# Antibody mutations at the interface with penicillinase repressor

The target was penicillinase repressor from the Terrabacteria group, possibly a single domain of it: MNYTHGSLENHIMNVVWALEEDNQDVNICVNTVLEKMNGNGSTRAYTTVKTVMDRLVNKELLTRYKIGKKFCYKSTSSRMQMGKLAIQKLASQYFRNDLGSLAKTVEKEFNQTL

The starting antibody Fv, numbered sequentially along each chain, was: VH: QVQLVQSGAEVKKPGSSVKVSCKASGGIFSDYDISWVRQAPGQGLEWMGSIFPVFGTTNYAQKFQGRVTITADESTSTAYMELSSLRSEDTAVYYCARALLGAMDHWGQGTLVTVSS VL: DIQMTQSPSSVSASVGDRVTITCRASQGIRSFLNWYQQKPGKAPKLLIYAAKKLQSGVPSRFSGSGSGTDFTLTISSLQPEDFATYYCQQPYSGSTFGQGTKVEIK

This is the structural model for those sequences.
Amino acid sequence: MNYTHGSLENHIMNVVWALEEDNQDVNICVNTVLEKMNGNGSTRAYTTVKTVMDRLVNKELLTRYKIGKKFCYKSTSSRMQMGKLAIQKLASQYFRNDLGSLAKTVEKEFNQTL
Amino acid sequence: QVQLVQSGAEVKKPGSSVKVSCKASGGIFSDYDISWVRQAPGQGLEWMGSIFPVFGTTNYAQKFQGRVTITADESTSTAYMELSSLRSEDTAVYYCARALLGAMDHWGQGTLVTVSS
Amino acid sequence: DIQMTQSPSSVSASVGDRVTITCRASQGIRSFLNWYQQKPGKAPKLLIYAAKKLQSGVPSRFSGSGSGTDFTLTISSLQPEDFATYYCQQPYSGSTFGQGTKVEIK
């Protein structure tokens, strides 16, 4: 599974996941994502969001289907699943593939003993 | 749809080496840790080591350090485990497994390696 | 290396029984503890991950509990397909399996 590359790709995936977490039966089209993003102060164009969503389909982070004449999208993996994959990569990259060391590092940051 | 297919059974002499392959299909190979676990006849499961294919990062059980080499080839979605200086005690079924945060959710069919004189 | 000790080594039980298997780590492993089921001639099957989270497709009669060093797998009402060997596994530092617990028909 490919990882998100840019900040817009990541933002769109988080919008898709948020919508799916709110209603697992939701149909997500480009306008659904665009409205959520613009409601948060973003000023993205429809064509920009569509281009990136179709790129995410090519990366296998979204699947695309039709309802009537419109394309709708669904994530291929949940936010939690993708988070676990990212943690595994982080453990390999900086923690010698040792999950205990990663866990200790995170806990040490928040356990202010000295 | 994720499948891990291992190479066939092998019979080896003491002192030789064995290299077992594990080909992944139906999913992304490089995003997961690949673990090797063996099981001697009538015995329990024994973790040998793992690799994260993207970086080639390995982690070996202390018991096998110096005898085991785990590698991966992203272009063929295949991991390899090589065990050297074989002894009769190394007779076992060798499994590969895909792991996420250490949980092995997909396993190969196993490869029997018999070490006998 | 972290040692994982399972108890009991075997248990003889009837269909419908509640079965409890314990696993003890030689040092703290937080909730980094997985449970597997293995039937003869088959690869292991993941049941429980992160001490208590049920793997997809696993019946709800299986549950896990514990943290730190002491962990428990419970089968609330044993079914015919549950006669198997069960293993705990820590992925906290490298990985280590317990020695297994065989659940047999009484």

All structures and binding effects here are model predictions, and experiments might show otherwise.

## The VH loops and the target surface from M1 to L99

VH I28M/G102I was compared with the incumbent, the best design so far and here the starting one, and its predicted binding was far worse. VH I28 had rested on target M1, while VH G102 grazed target Q88 and L99. The mutant could not be placed reliably on the target. A branched side chain may not have fitted where glycine had been, but neither mutation was tested alone.

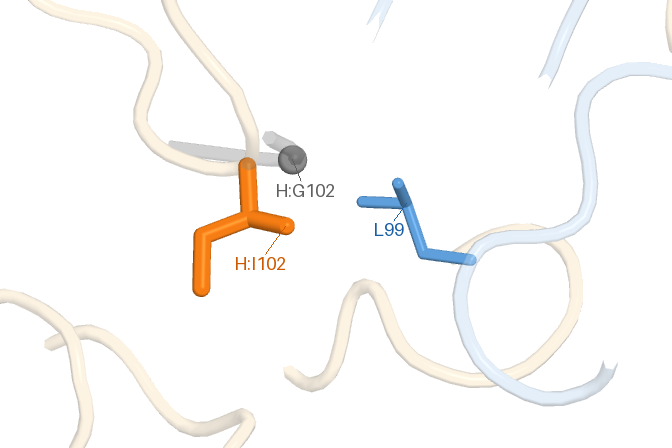
VH G102I near target L99, with the old side chain in gray, the new one in orange and the target in blue. Each close-up shows one of several predicted models, with close polar atoms joined by dashes; the text follows the consensus of the predictions, so the two can differ.

After VH I51L/F52Y/L100F, the binder showed a large loss in predicted affinity. VH I51 had made no lasting contact, but VH F52 had packed against target Q88, K89 and S92, and VH L100 against K84 and L85. Again no dependable binding arrangement emerged. Enlarging both contact residues may have crowded the target helix.

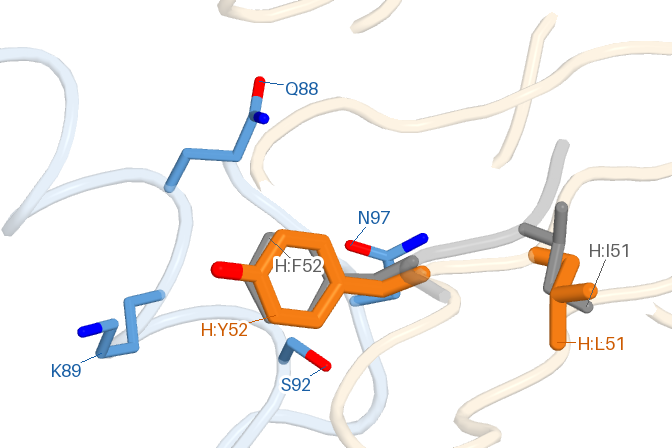
VH F52Y and I51L with target Q88, K89, S92 and N97.

The computed effect of VH G27N/S30G/V54G on affinity was beneficial, and this mutant became the incumbent. None of these positions touched the target consistently, before or after. Nearby, VH D33 gained packing on target Q88, and VH T57 a hydrogen bond to the backbone of S92. Because glycine permits unusual backbone angles, the benefit may have come indirectly, through loop shape.

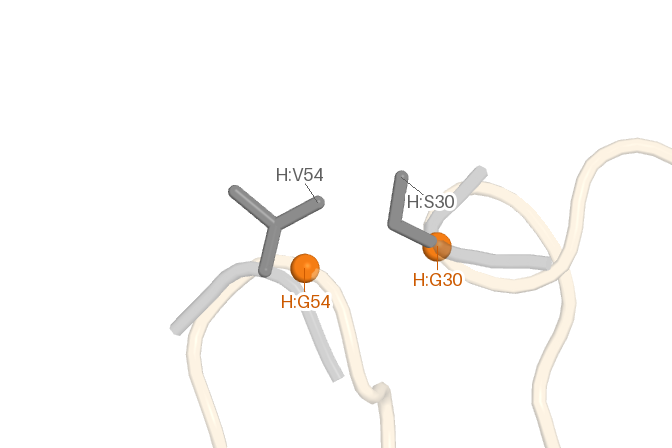
VH V54G and S30G, with no target residue close enough to be drawn.

There was reason to expect that VH I28L/D33I made binding stronger, and both mutations were carried forward. VH position 28 left target M1 to pack against E60 and L61, its backbone hydrogen-bonding to E60. VH I33 kept the packing on target Q88 but gave up the aspartate's bond to N97. The backbones of VH D31 and A99 now bonded to target Q88, and VH T57 exchanged its bond to the S92 backbone for one from its own backbone to N97. The loops seemed to have settled into a better fit.

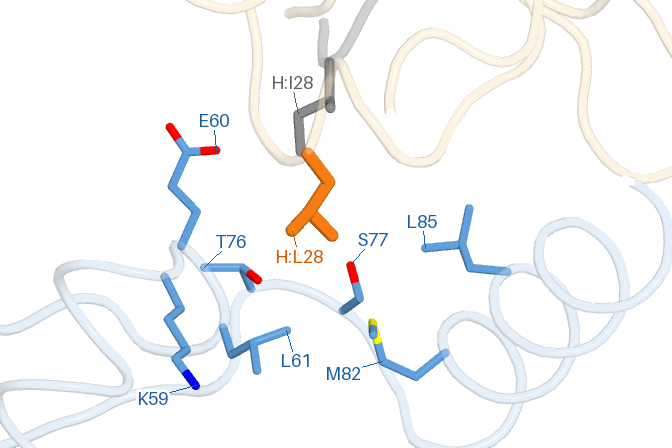
VH I28L among target residues including E60, L61 and M82.

## The VL contacts and the VH loops beside them

The mutant combining VH L101P with VL R30F/F32M was predicted to bind far worse than the incumbent. Proline preserved the packing on target K84, I87 and Q88 and reached L99, but the backbone hydrogen bond to Q88 vanished, consistent with proline's lack of an amide hydrogen. VL F30 lay against target A103, K104 and E107 without the arginine's salt bridge to E107, and VL M32 traded A103 for G100. VH L28 also lost its hold on target E60. Nonpolar contact apparently could not replace the missing polar interactions.

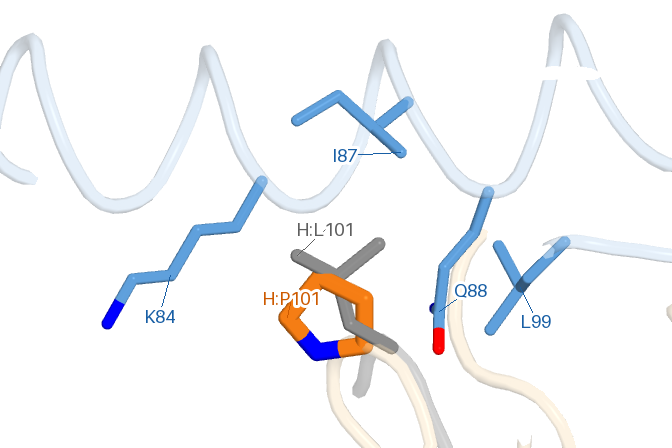
VH L101P with target K84, I87, Q88 and L99.

With VH I33L/F55Q and VL Y92R, modelled affinity fell below the incumbent's. VH L33 still touched target Q88, and VH Q55 replaced ring packing on K89 and S92 with hydrogen bonds to S92 and the Q93 backbone. VL R92 added a backbone bond to target L99 but no longer packed on K104, which shares its charge. The backbone bonds from VH D31 and A99 to target Q88, and from VH T57 to N97, disappeared and may have outweighed the gains.

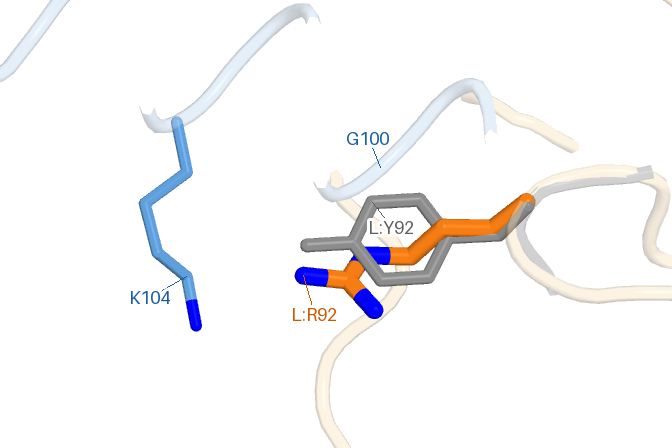
VL Y92R with target G100 and K104.

The predicted effect of VH L28A/D31E/S50K was detrimental. Alanine at VH 28 lost the contacts with target E60 and L61, whereas VH E31 retained the backbone bond to Q88. VH K50 reached target N97 and bonded to its backbone, and VH N27 gained a bond to E60. These additions evidently did not compensate, perhaps because alanine was too short to anchor the loop.

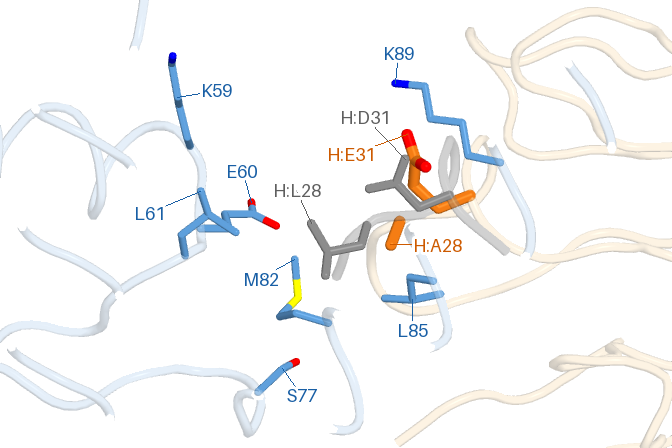
VH L28A and D31E with target residues including E60, L61, L85 and K89.

VH N27R/I33T with VL F32W was expected to weaken binding. VH R27 gave up packing on target E60 and T76 for hydrogen bonds to S77 and the T76 backbone, while neighbouring VH L28 lost its bond and packing with E60. VH T33 bonded to target Q88 instead of packing on it. VL W32 covered the same target residues as phenylalanine, L99 and A103, so the larger ring found no new partner. Disturbance around VH L28 was one plausible cost.

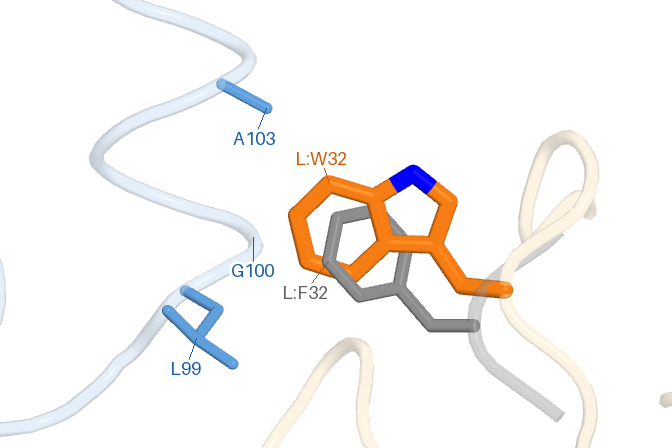
VL F32W with target L99, G100 and A103.

Set against the incumbent, VH N27D with VL Y92F was judged about equivalent in predicted binding and was not adopted. VH D27 still touched target E60, despite their like charges, but no longer T76. VL F92 reproduced the tyrosine's backbone bond to target G100 and its packing on G100 and K104, suggesting that the hydroxyl contributed little.

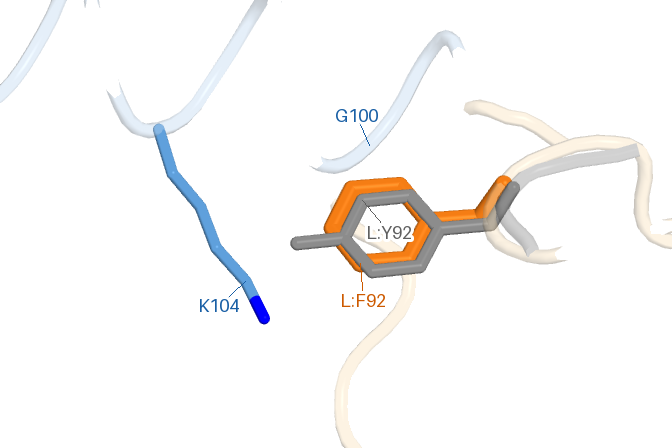
VL Y92F with target G100 and K104.

## The central helix around Q88 and its flanks

After VH D31L/F52L/F55N/L100T, the binder gained in predicted affinity, and this mutant became the incumbent. VH L31 kept the backbone bond to target Q88 and added packing on Y3 and L85, a nonpolar setting better suited to leucine than aspartate. The rings in CDR-H2 gave way to smaller residues, with VH L52 touching only target K89 and VH N55 hydrogen-bonding to S92. VH T100 stayed against target K84, exchanging contact with L85 for a bond to Q81.

Elsewhere, VH L28 reached target Y3, and VH T58 and N59 engaged N97, while VH T57 and A99 lost hydrogen bonds. The gain could not be assigned to any single mutation.

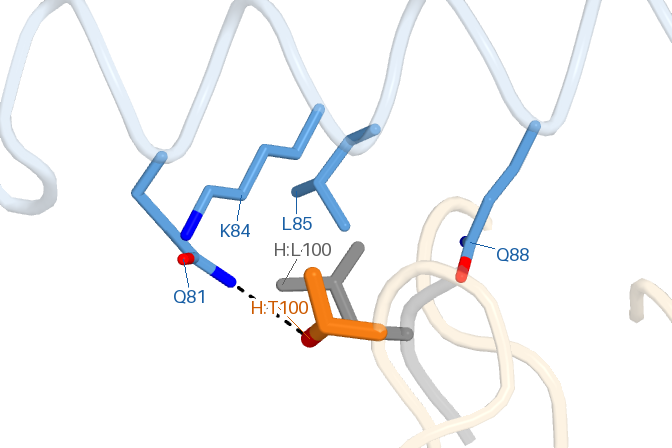
VH L100T with target Q81, K84, L85 and Q88.

The computed effect of VH G102A with VL R30N was unfavorable. VL N30, short and neutral, lost the arginine's packing on target A103 and E107 and its salt bridge to E107. VH A102 only brushed target Q88 and L99, as glycine had, but VH L31 lost its backbone bond to Q88. Either the missing charge or a slight displacement by the new methyl group could have been responsible.

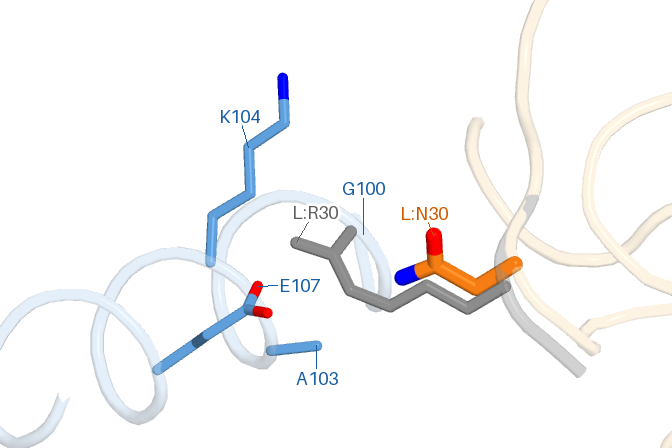
VL R30N with target G100, A103, K104 and E107.

Weaker binding was expected from VH T57A/T58S/L101Q with VL R30L. VH Q101 retained the backbone bond to target Q88 but packed only on K84, leaving I87, Q88 and L99; a polar amide is a poor match for this partly hydrophobic patch. VL L30 could form no salt bridge with target E107. VH A57 loosened the contact with target S92, and VH S58 lost the backbone bond to N97, so the cost was probably shared.

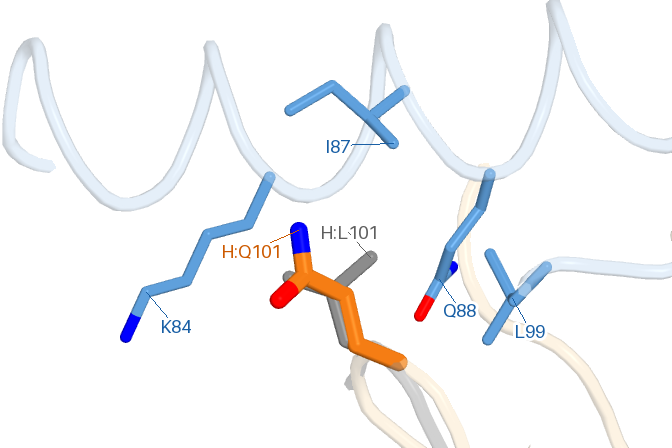
VH L101Q with target K84, I87, Q88 and L99.

The mutant carrying VH L28F/I33T/A99L and VL S93E was judged far worse in modelled binding. VH F28 kept its packing on target E60 and L61 but lost Y3, M82 and the backbone bond to E60, suggesting that the ring sat less well than leucine. VH T33 and L99 scarcely reached target Q88. VL E93 replaced a hydrogen bond to target D98 with a probably repulsive pairing of negative charges. VH N27 also lost target T76, and VH T58 and N59 released N97.

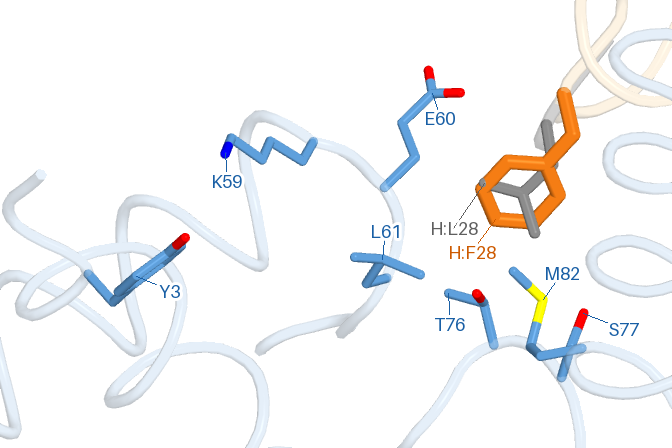
VH L28F with target residues including Y3, E60, L61 and M82.

After VH N27G/L28I/T100L with VL R30K, predicted affinity dropped sharply. VH G27 made only marginal contact with target E60, and VH I28 packed on E60 alone, without the backbone bond. Isoleucine branches closer to the backbone than leucine, which may have kept it from target Y3, L61 and M82. VH L100 regained target L85 at the expense of the bond to Q81, and VH T58 lost its bond to N97. VL K30 preserved the salt bridge to target E107 but not the packing against it.

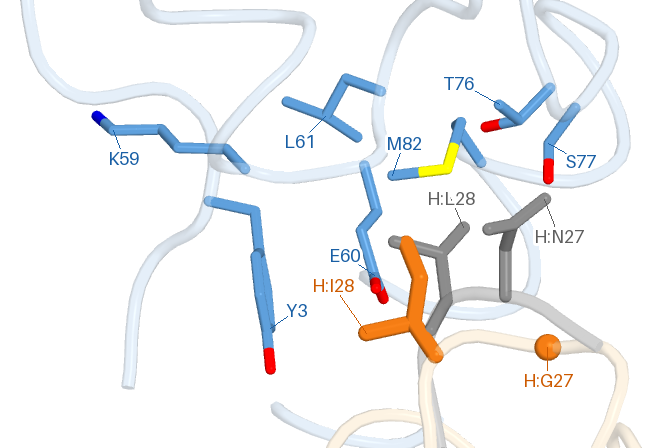
VH L28I and N27G with target residues including Y3, E60, L61 and T76.

The expected effect of VH L101I with VL R30K was detrimental. VH I101 kept target K84, I87 and the backbone bond to Q88, but no longer packed on Q88 or L99. VL K30 again formed the salt bridge without packing on target E107. With hydrophobicity and charge conserved, the result suggested that side-chain shape mattered at one or both positions.

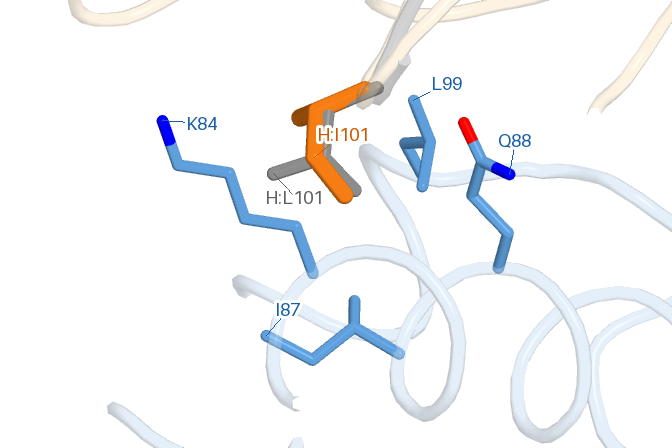
VH L101I with target K84, I87, Q88 and L99.

There was reason to expect that VH I33V/A99L with VL F32L weakened binding. VH V33 still packed on target Q88, and VH L99 gained nothing there over alanine. VL L32 left target A103 and only skimmed L99, perhaps lacking the ring's breadth. VH T58 also lost its bond to target N97, and VH L101 its packing on Q88.

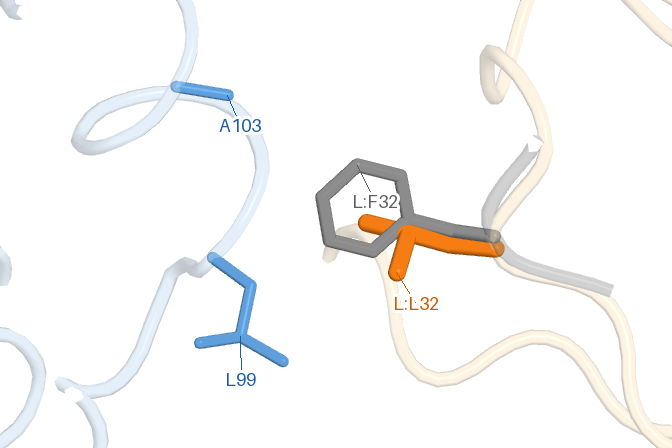
VL F32L with target L99 and A103.

## The interface as a whole

The best design carried VH G27N/I28L/S30G/D31L/D33I/F52L/V54G/F55N/L100T with an unchanged VL. Its interface was modelled with confidence, and it was predicted to bind far better than the start.

Its sequence was: VH: QVQLVQSGAEVKKPGSSVKVSCKASGNLFGLYIISWVRQAPGQGLEWMGSILPGNGTTNYAQKFQGRVTITADESTSTAYMELSSLRSEDTAVYYCARATLGAMDHWGQGTLVTVSS VL: DIQMTQSPSSVSASVGDRVTITCRASQGIRSFLNWYQQKPGKAPKLLIYAAKKLQSGVPSRFSGSGSGTDFTLTISSLQPEDFATYYCQQPYSGSTFGQGTKVEIK

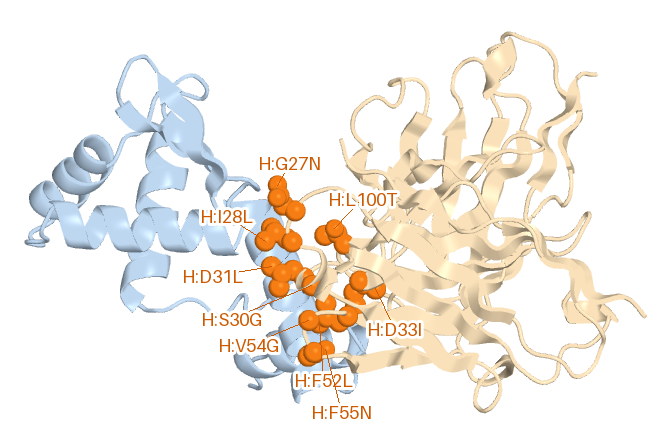
The final complex, with the target in pale blue, the binder in pale orange and the side chains that differ from the start as orange spheres.

Since mutations were always made together, individual preferences remained inferences. The predictions favored leucine at VH 28, fitted among target Y3, E60, L61 and M82, and at VH 101, spanning K84, I87, Q88 and L99. Target Q88 was the hub, bonding to the backbones of VH L31 and L101 and packing against VH I33, while VH L31 and Y32 covered L85. Around these contacts, the favored design used neutral polar groups: VH Y32 and T100 for target Q81, VH N55 for S92, and the VH T58 backbone for N97.

In VL, the predictions favored arginine at 30 opposite target E107, phenylalanine at 32 over L99 and A103, tyrosine or phenylalanine at 92 beside G100, and serine at 93 for D98. They weighed against designs that replaced the leucine at VH 28 or 101, even with isoleucine, enlarged VH G102, removed the positive charge facing target E107, or placed an acid beside target D98.